Side-chain replacements in a minibinder against a BolA family regulator

The surface covered by the binder comprised a helix bearing arginine, histidine, leucine and tyrosine side chains, the neighbouring strands, and a histidine-rich loop. It belonged to a BolA family transcriptional regulator from Pseudomonadota, and the binder was a helical miniprotein of 89 residues. Every structure and every judgement about binding described here was computed, and none was measured.

Target sequence: MIAAEIEARLRAELAPLALAIRDDSAQHAGHAGAREGGHFHVAVVSDRFTGLQRLARHRLVYHCLSDLMQRGIHALTIDARTPGESASGQA

Starting binder sequence: SEEELKELDETIEIFWGVVKIGWKLIFILDELSLKTLYKIRKIYRDSIKALEFYIKKFSKYDVTTLKSQKRQTEDNLDLANDEIAEKEQ

Backbone model:
């Protein structure tokens, strides 16, 4: 399951205090076929983001998952925060 | 119809190409010239408008994938805009 691989990789690389993965993939009965990739939203809280601007946080997460991007992730949106950035984050 | 569903699948393929290029660009975005960043911004904006068109065109079908592609392209556009703003200082 690609979602489980995403979770395992992010836990290993980022040691998150909180991690939530939402699978937004559609299961299309008719015509979706094998060409539908996974669509995920990741909310991750980690000390590894301390001192990093948004672009660098995105790069860190995407780098953790780079081999998976070739195998079944078609969309990945990211909400990456430090522990001090609880509740309402900043873009 | 069967023809419309095939067209939807082909459209989805095209926009995965845009999303995949966007993934690669994130890793070099801050190294790109302002001229190149303007071209990337135009590509993302045009892609978003095209996605809006196809979401409406195929609205009687499941357009969840097209909507996800639009959201991903919007996030990539936001990162490009941040970089443009930094370089225009």
């Amino acid at each position: 399951m690609i979602a489980a691989e995403i979770e395992a990789r992010l836990r290993a690389e980022l040691a998150p205090l909180a991690l939530a993965i939402r699978d937004d993939s559609a299961q299309h009965a008719g015509h979706a076929g094998a060409r539908e990739g996974g669509h995920f939203h990741v909310a991750v809280v980690s000390d590894r983001f301390t001192g990093l601007q948004r672009l660098a946080r995105h790069r860190l997460v995407y780098h953790c998952l780079s081999d998976l991007m070739q195998r079944g992730i078609h969309a990945l949106t990211i909400d990456a925060r430090t522990p001090g950035e609880s509740a309402s984050g900043q873009a | 119809s069967e023809e419309e569903l095939k067209e939807l699948d082909e459209t989805i393929e095209i926009f995965w190409g845009v999303v995949k290029i966007g993934w690669k660009l994130i890793f070099i975005l801050d190294e790109l010239s302002l001229k190149t960043l303007y071209k990337i911004r135009k590509i993302y904006r045009d892609s978003i408008k095209a996605l809006e068109f196809y979401i409406k065109k195929f609205s009687k079908y499941d357009v969840t994938t097209l909507k996800s592609q639009k959201r991903q392209t919007e996030d990539n556009l936001d990162l490009a805009n941040d970089e443009i703003a930094e370089k225009e200082q």

In the starting model, the binder's first helix ran from target His31 to target Leu55 and Arg59, while its third helix crossed target His39 and Leu76 to reach target Arg54. Each candidate was made from the best design so far, called the template. Residues below are the binder's unless assigned to the target.

The first candidate carried asparagine in place of Asp9 and methionine in place of Ile26, both in the first helix. Asp9 had hydrogen-bonded to target His31, and Ile26 had rested against target Tyr62. The predicted effect was neutral, and the template was kept. Asn9 made no lasting contact, whereas Met26 kept the backbone hydrogen bond to target Arg59 and touched target His58 as well as Tyr62. Small gains and losses may have cancelled.

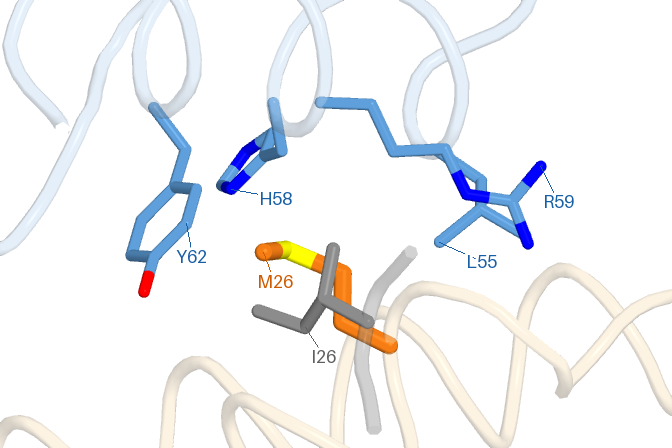
Methionine in place of Ile26 near target His58, Arg59 and Tyr62, with the old side chain gray, the new one orange and the target residues blue. In every panel, a dashed line is a polar contact in that particular model; the discussion ignores those that don't recur across predictions.

Phenylalanine in place of Ile26 was next paired with histidine in place of Arg71, a third-helix residue that had grazed target Asp24 and Thr77. The pair was predicted to destabilize the complex and was dropped. The binder could not be placed reliably, so no contacts were available to show which replacement was responsible.

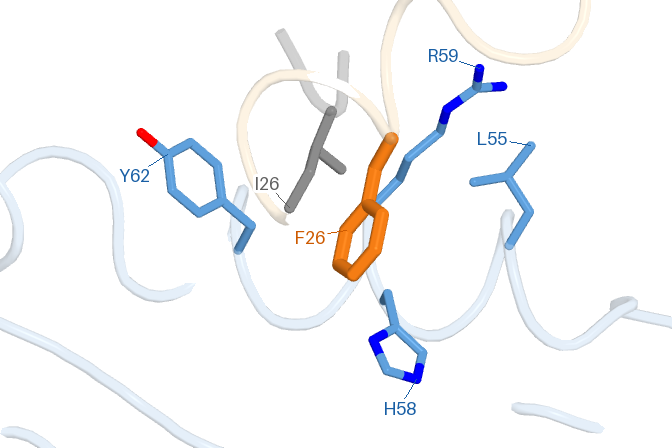
Phenylalanine in place of Ile26, with target Leu55, His58, Arg59 and Tyr62.

Alanine was then put in place of both Lys6 and Leu29 in the first helix. Lys6 had no regular partner on the target, while Leu29 had lain against target Leu55. The predicted effect was negative, and the template stood. No dependable binding geometry emerged, although the loss of leucine's hydrophobic contact was a plausible cause.

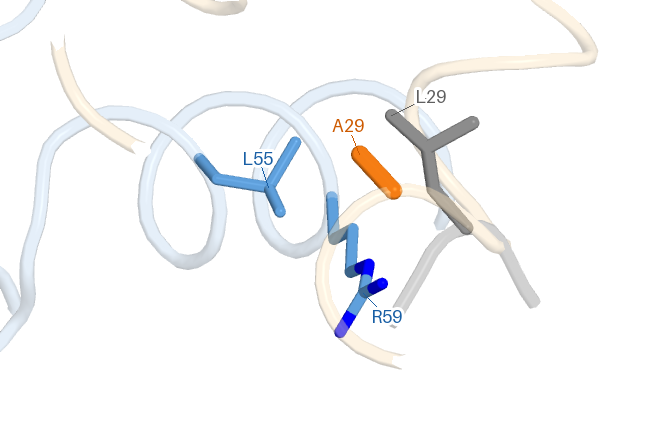
Alanine in place of Leu29, beside target Leu55 and Arg59.

Another candidate combined glutamine in place of Ile26, the neighbour of target Tyr62, with aspartate in place of Thr64, which had touched target Ala26 from the third helix. It was predicted to destabilize the complex and was set aside. Its position on the target was uncertain. Both replacements made a packing side chain more polar, and either might have been costly.

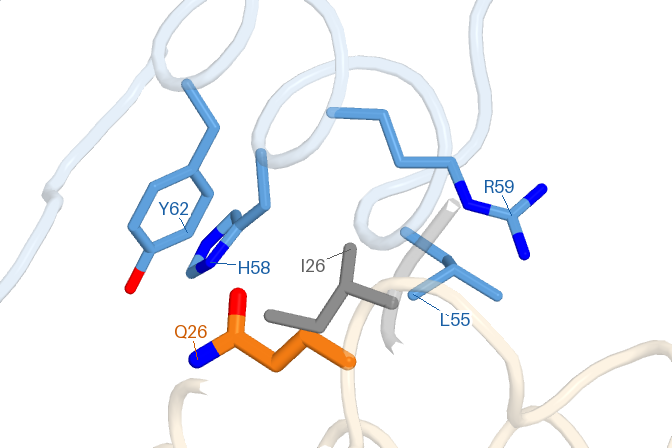
Glutamine in place of Ile26, with target Leu55, His58, Arg59 and Tyr62.

In the third helix, asparagine in place of Asp78 accompanied glutamine in place of Leu79. Asp78 had only brushed target Arg54, whereas Leu79 had nestled among target Arg54, Leu55 and His58. The predicted effect was negative, so neither was kept. The model gave no trustworthy arrangement to inspect. A polar amide may have suited the leucine's niche poorly, though the removal of a negative charge near arginine could also have contributed.

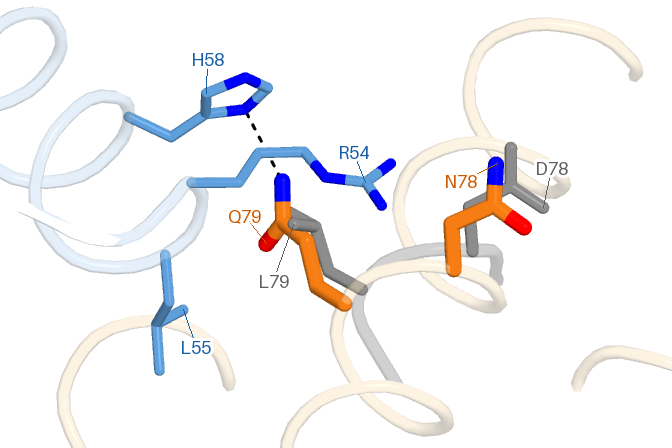
Glutamine in place of Leu79 and asparagine in place of Asp78, facing target Arg54, Leu55 and His58.

Glutamate in place of Lys6 reversed the charge at a position with no persistent target contact. Predicted stability was essentially unchanged, and the template remained. Glu6 also stayed clear of the target. This tolerance pointed to Leu29 as the likelier source of the earlier loss with two alanines.

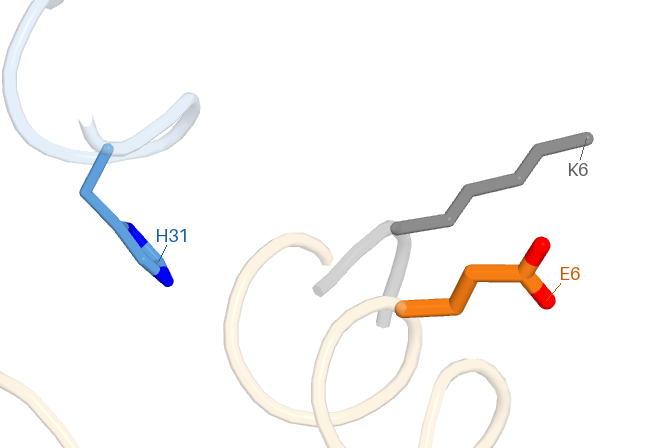
Glutamate in place of Lys6, shown with target His31.

Glutamine was next tried in place of Asp75, a third-helix residue that had scarcely reached target Thr77. This replacement was predicted to stabilize the complex greatly, and the candidate became the template. Gln75 lay against target His58 and Thr77 and hydrogen-bonded to target Tyr62 and to the backbone of target Leu76 and Ile78. Glutamine is longer than aspartate, is uncharged, and can both donate and accept hydrogen bonds. It probably satisfied the polar groups of the target strand without the cost of burying a charge.

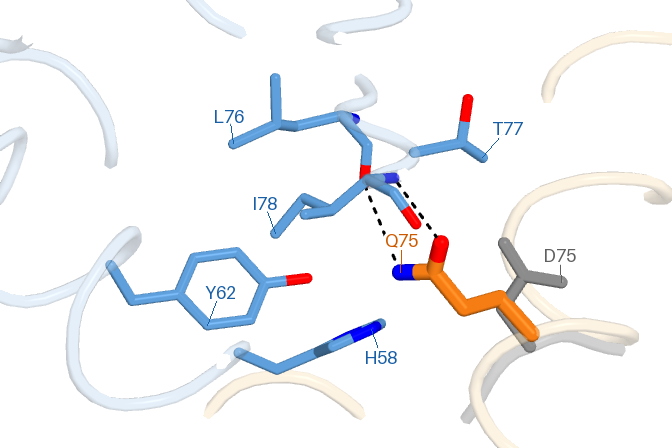
Glutamine in place of Asp75, among target His58, Tyr62, Leu76, Thr77 and Ile78.

Tryptophan in place of Phe27 enlarged a first-helix ring that had leaned on target Arg59, Tyr62 and His63. The predicted effect was positive, and Trp27 was carried forward. It retained those partners and added a backbone hydrogen bond to target Arg59. The broader indole ring presumably covered the flat faces of these side chains more fully.

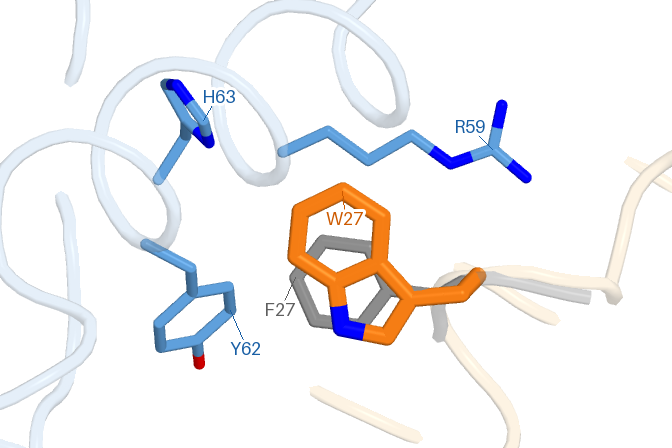
Tryptophan in place of Phe27, beside target Arg59, Tyr62 and His63.

The following candidate had glutamate in place of Asp78, which had made marginal contact with target Arg54, and valine in place of Glu83, which had rested on target Leu55 from the same helix. Together they were predicted to stabilize the complex, and both entered the template. Glu78 formed a salt bridge with target Arg54, while Val83 only skimmed target Leu55. The longer acid's reach or the removal of a charge beside leucine could have helped, but the pairing did not separate them.

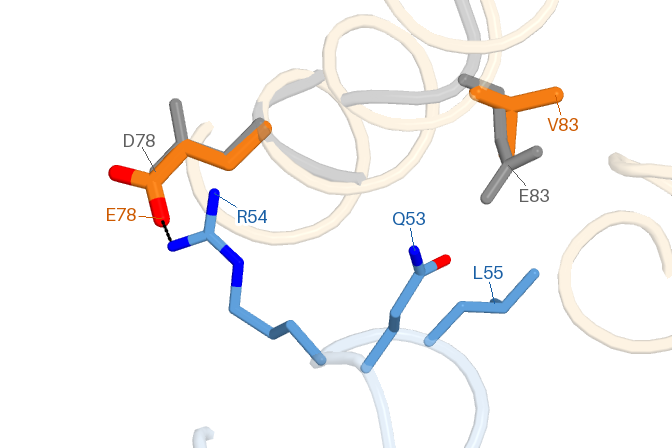
Glutamate in place of Asp78 and valine in place of Glu83, with target Gln53, Arg54 and Leu55.

Alanine in place of Val19 shortened a first-helix side chain that had lightly touched target His74. The predicted effect was strongly negative, and valine was retained. Ala19 made much the same faint contact, but both Gln72 and Gln75 lost their hydrogen bonds to target Tyr62. Valine may therefore have supported the packing that held these glutamines in position.

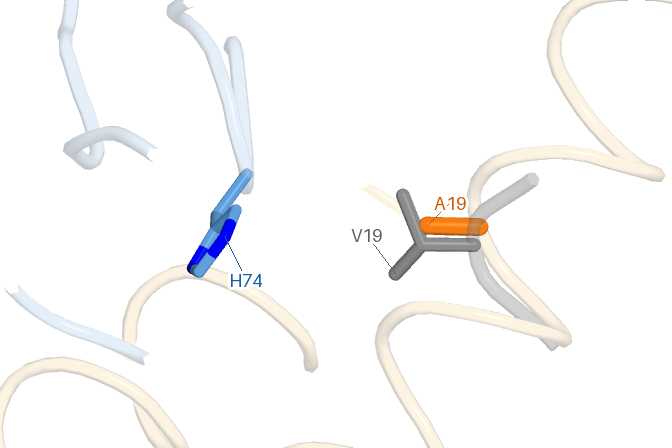
Alanine in place of Val19, near target His74.

In a binder loop, glutamate was put in place of Asp62, which had grazed target Ala26, Gln27 and His28. The predicted effect was negligible, leaving the template as it was. Glu62 settled against target His28, but this peripheral contact apparently added little.

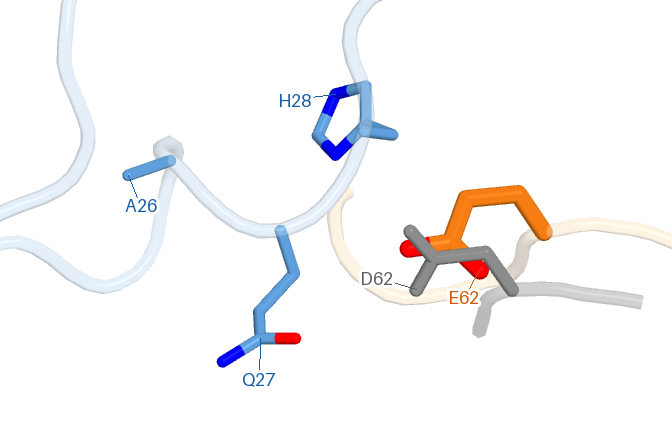
Glutamate in place of Asp62, with target Ala26, Gln27 and His28.

Tyrosine in place of Asp82 altered a third-helix residue that had formed a salt bridge with target Arg54. The replacement was predicted to destabilize the complex and was not adopted. Tyr82 lay against target Gln53 and hydrogen-bonded to it, and Gln75 gained a hydrogen bond to target His58. These additions seemingly could not compensate for the lost charge pair.

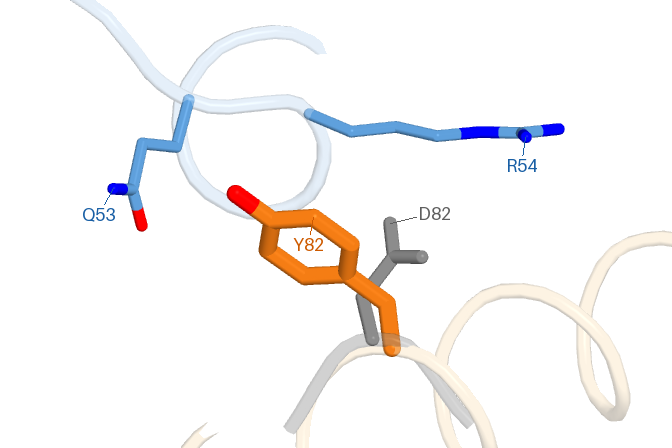
Tyrosine in place of Asp82, beside target Gln53 and Arg54.

Two first-helix positions were then changed together, with arginine in place of Trp16 and phenylalanine in place of Trp23. Trp16 had contacted target His74, and Trp23 had covered target Met69, Ile73, His74 and Ala75. The predicted effect was positive, making this candidate the template. Arg16 stayed against target His74, hydrogen-bonded to it and formed a salt bridge with target Glu36. Phe23 exchanged target Ile73 for Tyr62 among its partners, and Gln75 gained a hydrogen bond to target His58. The benefit may have come from the new charge pair, a better fit of the smaller ring, or both.

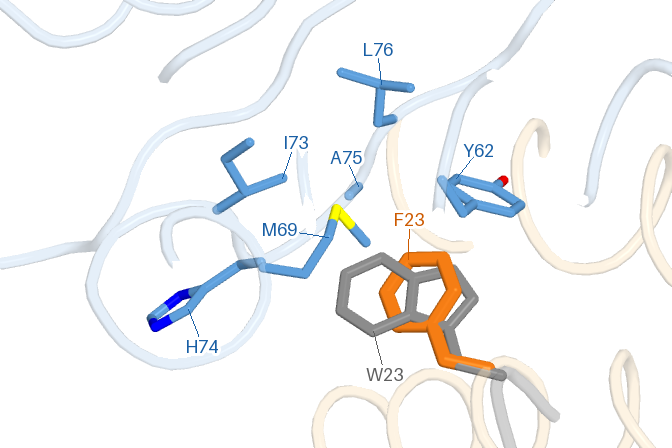
Phenylalanine in place of Trp23, among target Tyr62, Met69, Ile73, His74 and Ala75.

Near the binder's amino terminus, serine was tried in place of Leu5, which had leaned on target His31. Predicted stability hardly moved, and leucine stayed. Ser5 only brushed that histidine, and Asp9 no longer packed against it, suggesting that close packing on this part of the target loop mattered little.

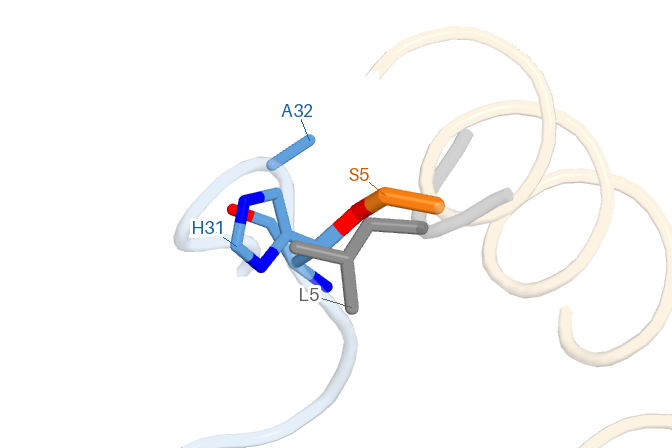
Serine in place of Leu5, near target His31 and Ala32.

Glutamine in place of Glu2, a first-helix residue without a target partner, came with methionine in place of Leu79, which had sat among target Arg54, Leu55 and His58. The predicted effect was neutral, and neither was carried forward. Gln2 remained free of the target, Met79 kept the leucine's partners, and Ile26 gained contact with target Leu55. A flexible hydrophobic side chain of similar size appeared to fill the niche equally well.

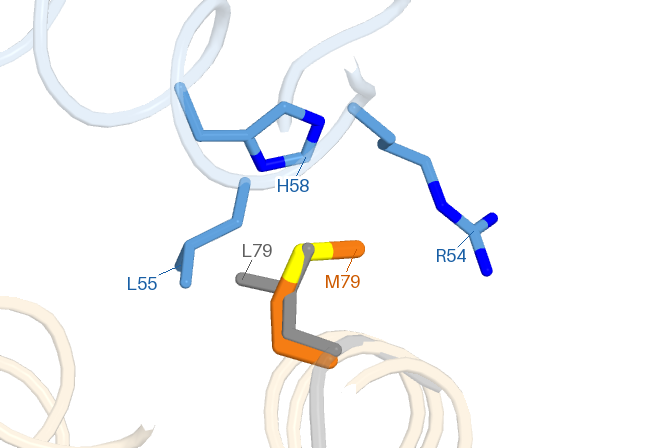
Methionine in place of Leu79, facing target Arg54, Leu55 and His58.

A further candidate joined glutamine in place of Val19 to tyrosine in place of Gln75. Val19 had skimmed target His74, while Gln75 had hydrogen-bonded to target His58, Tyr62 and the backbone of Ile78. The combination was predicted to destabilize the complex severely and was discarded. Gln19 made only faint contact with target His74 and Ala75. Tyr75 lay along the strand and kept the bond to target His58 but lost the other hydrogen bonds, and target Tyr62 also lost its bond to Gln72 and its packing with Ile26. Disruption of this network was the likely cause, and either replacement could have contributed, given the earlier sensitivity of position 19.

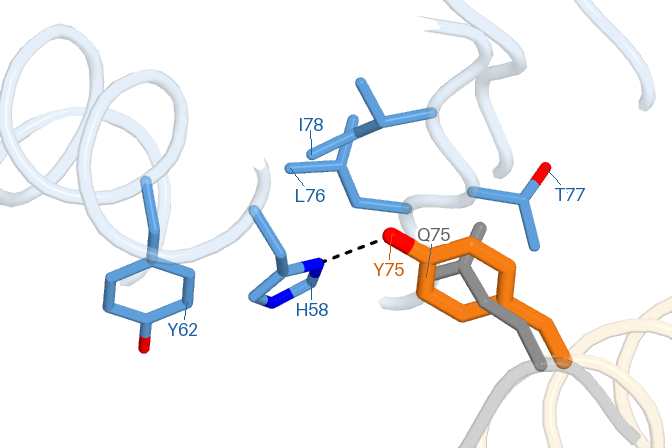
Tyrosine in place of Gln75, among target His58, Tyr62, Leu76, Thr77 and Ile78.

Asparagine in place of Asp9 was also combined with threonine in place of Glu78. Asp9 had hydrogen-bonded to the backbone of target His31, and Glu78 had paired with target Arg54. No appreciable change in stability was predicted, and the template was retained. Asn9 merely grazed the histidine, while Thr78 rested against the arginine without a salt bridge. That bridge thus seemed dispensable, which cautioned against crediting it with the earlier gain from Glu78 and Val83.

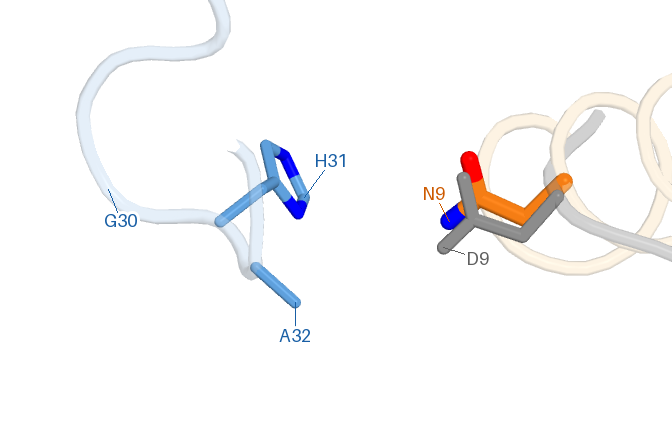
Asparagine in place of Asp9, with target Gly30, His31 and Ala32.

Glutamine in place of Ile28 changed a first-helix residue at the fringe of target Arg59. The predicted effect was neutral, and isoleucine was kept. Gln28 made an equally slight contact, so the position probably contributed little with either side chain.

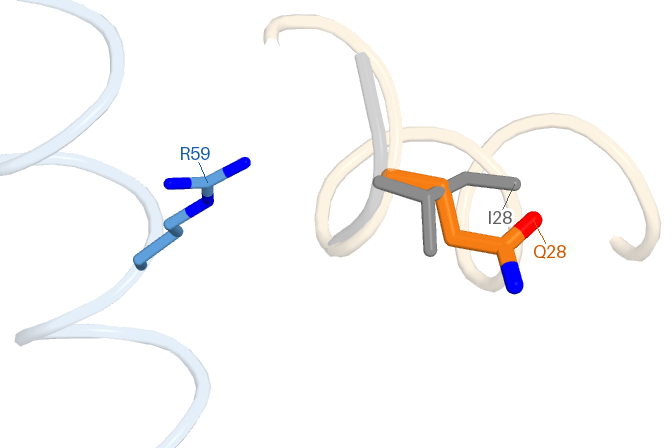
Glutamine in place of Ile28, near target Arg59.

The best design overall was the template carrying Arg16, Phe23, Trp27, Gln75, Glu78 and Val83. Its interface was modelled with confidence, and relative to the starting binder its replacements were predicted to stabilize the complex greatly.

Final binder sequence: SEEELKELDETIEIFRGVVKIGFKLIWILDELSLKTLYKIRKIYRDSIKALEFYIKKFSKYDVTTLKSQKRQTEQNLELANDVIAEKEQ

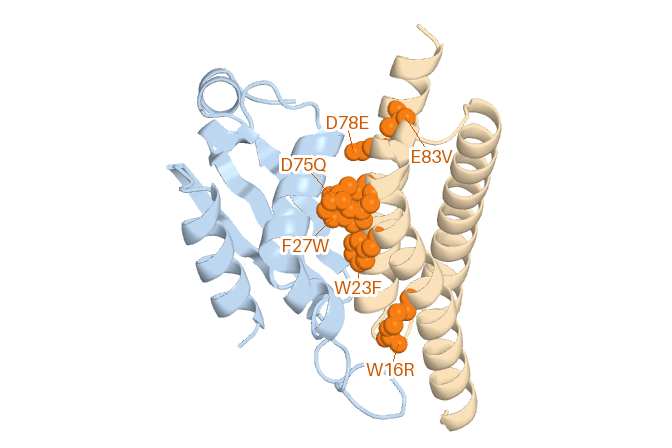
The whole final complex, with the target pale blue, the binder pale orange and the side chains that differ from the start as orange spheres.

Taken together, the predictions favored a binder with a polar centre flanked by hydrophobic packing. Glutamine at position 75 gave the largest gain and, with Gln72, linked target Tyr62 to the backbone of the target strand at Leu76 and Ile78. Valine at position 19 appeared to support this network indirectly. Against the target helix, the models preferred tryptophan to phenylalanine at position 27 and accepted leucine or methionine at 79 and isoleucine or methionine at 26, with leucine retained at 29. They also favored aspartate at 82 opposite target Arg54 and, as a pair, arginine at 16 near target Glu36 and phenylalanine at 23 against target Tyr62 and Met69.

The predictions argued most directly against shrinking Val19 to alanine or exchanging Asp82 for tyrosine. On the weaker evidence of paired replacements, they also disfavored tyrosine at 75, glutamine at 19, 26 or 79, phenylalanine at 26, alanine at 29, aspartate at 64 and histidine at 71. Positions 2, 5, 6, 9, 28 and 62 each tolerated a change, so predicted binding seemed to depend much less on the target loop around His28 and His31 than on the target helix and the strand beside it.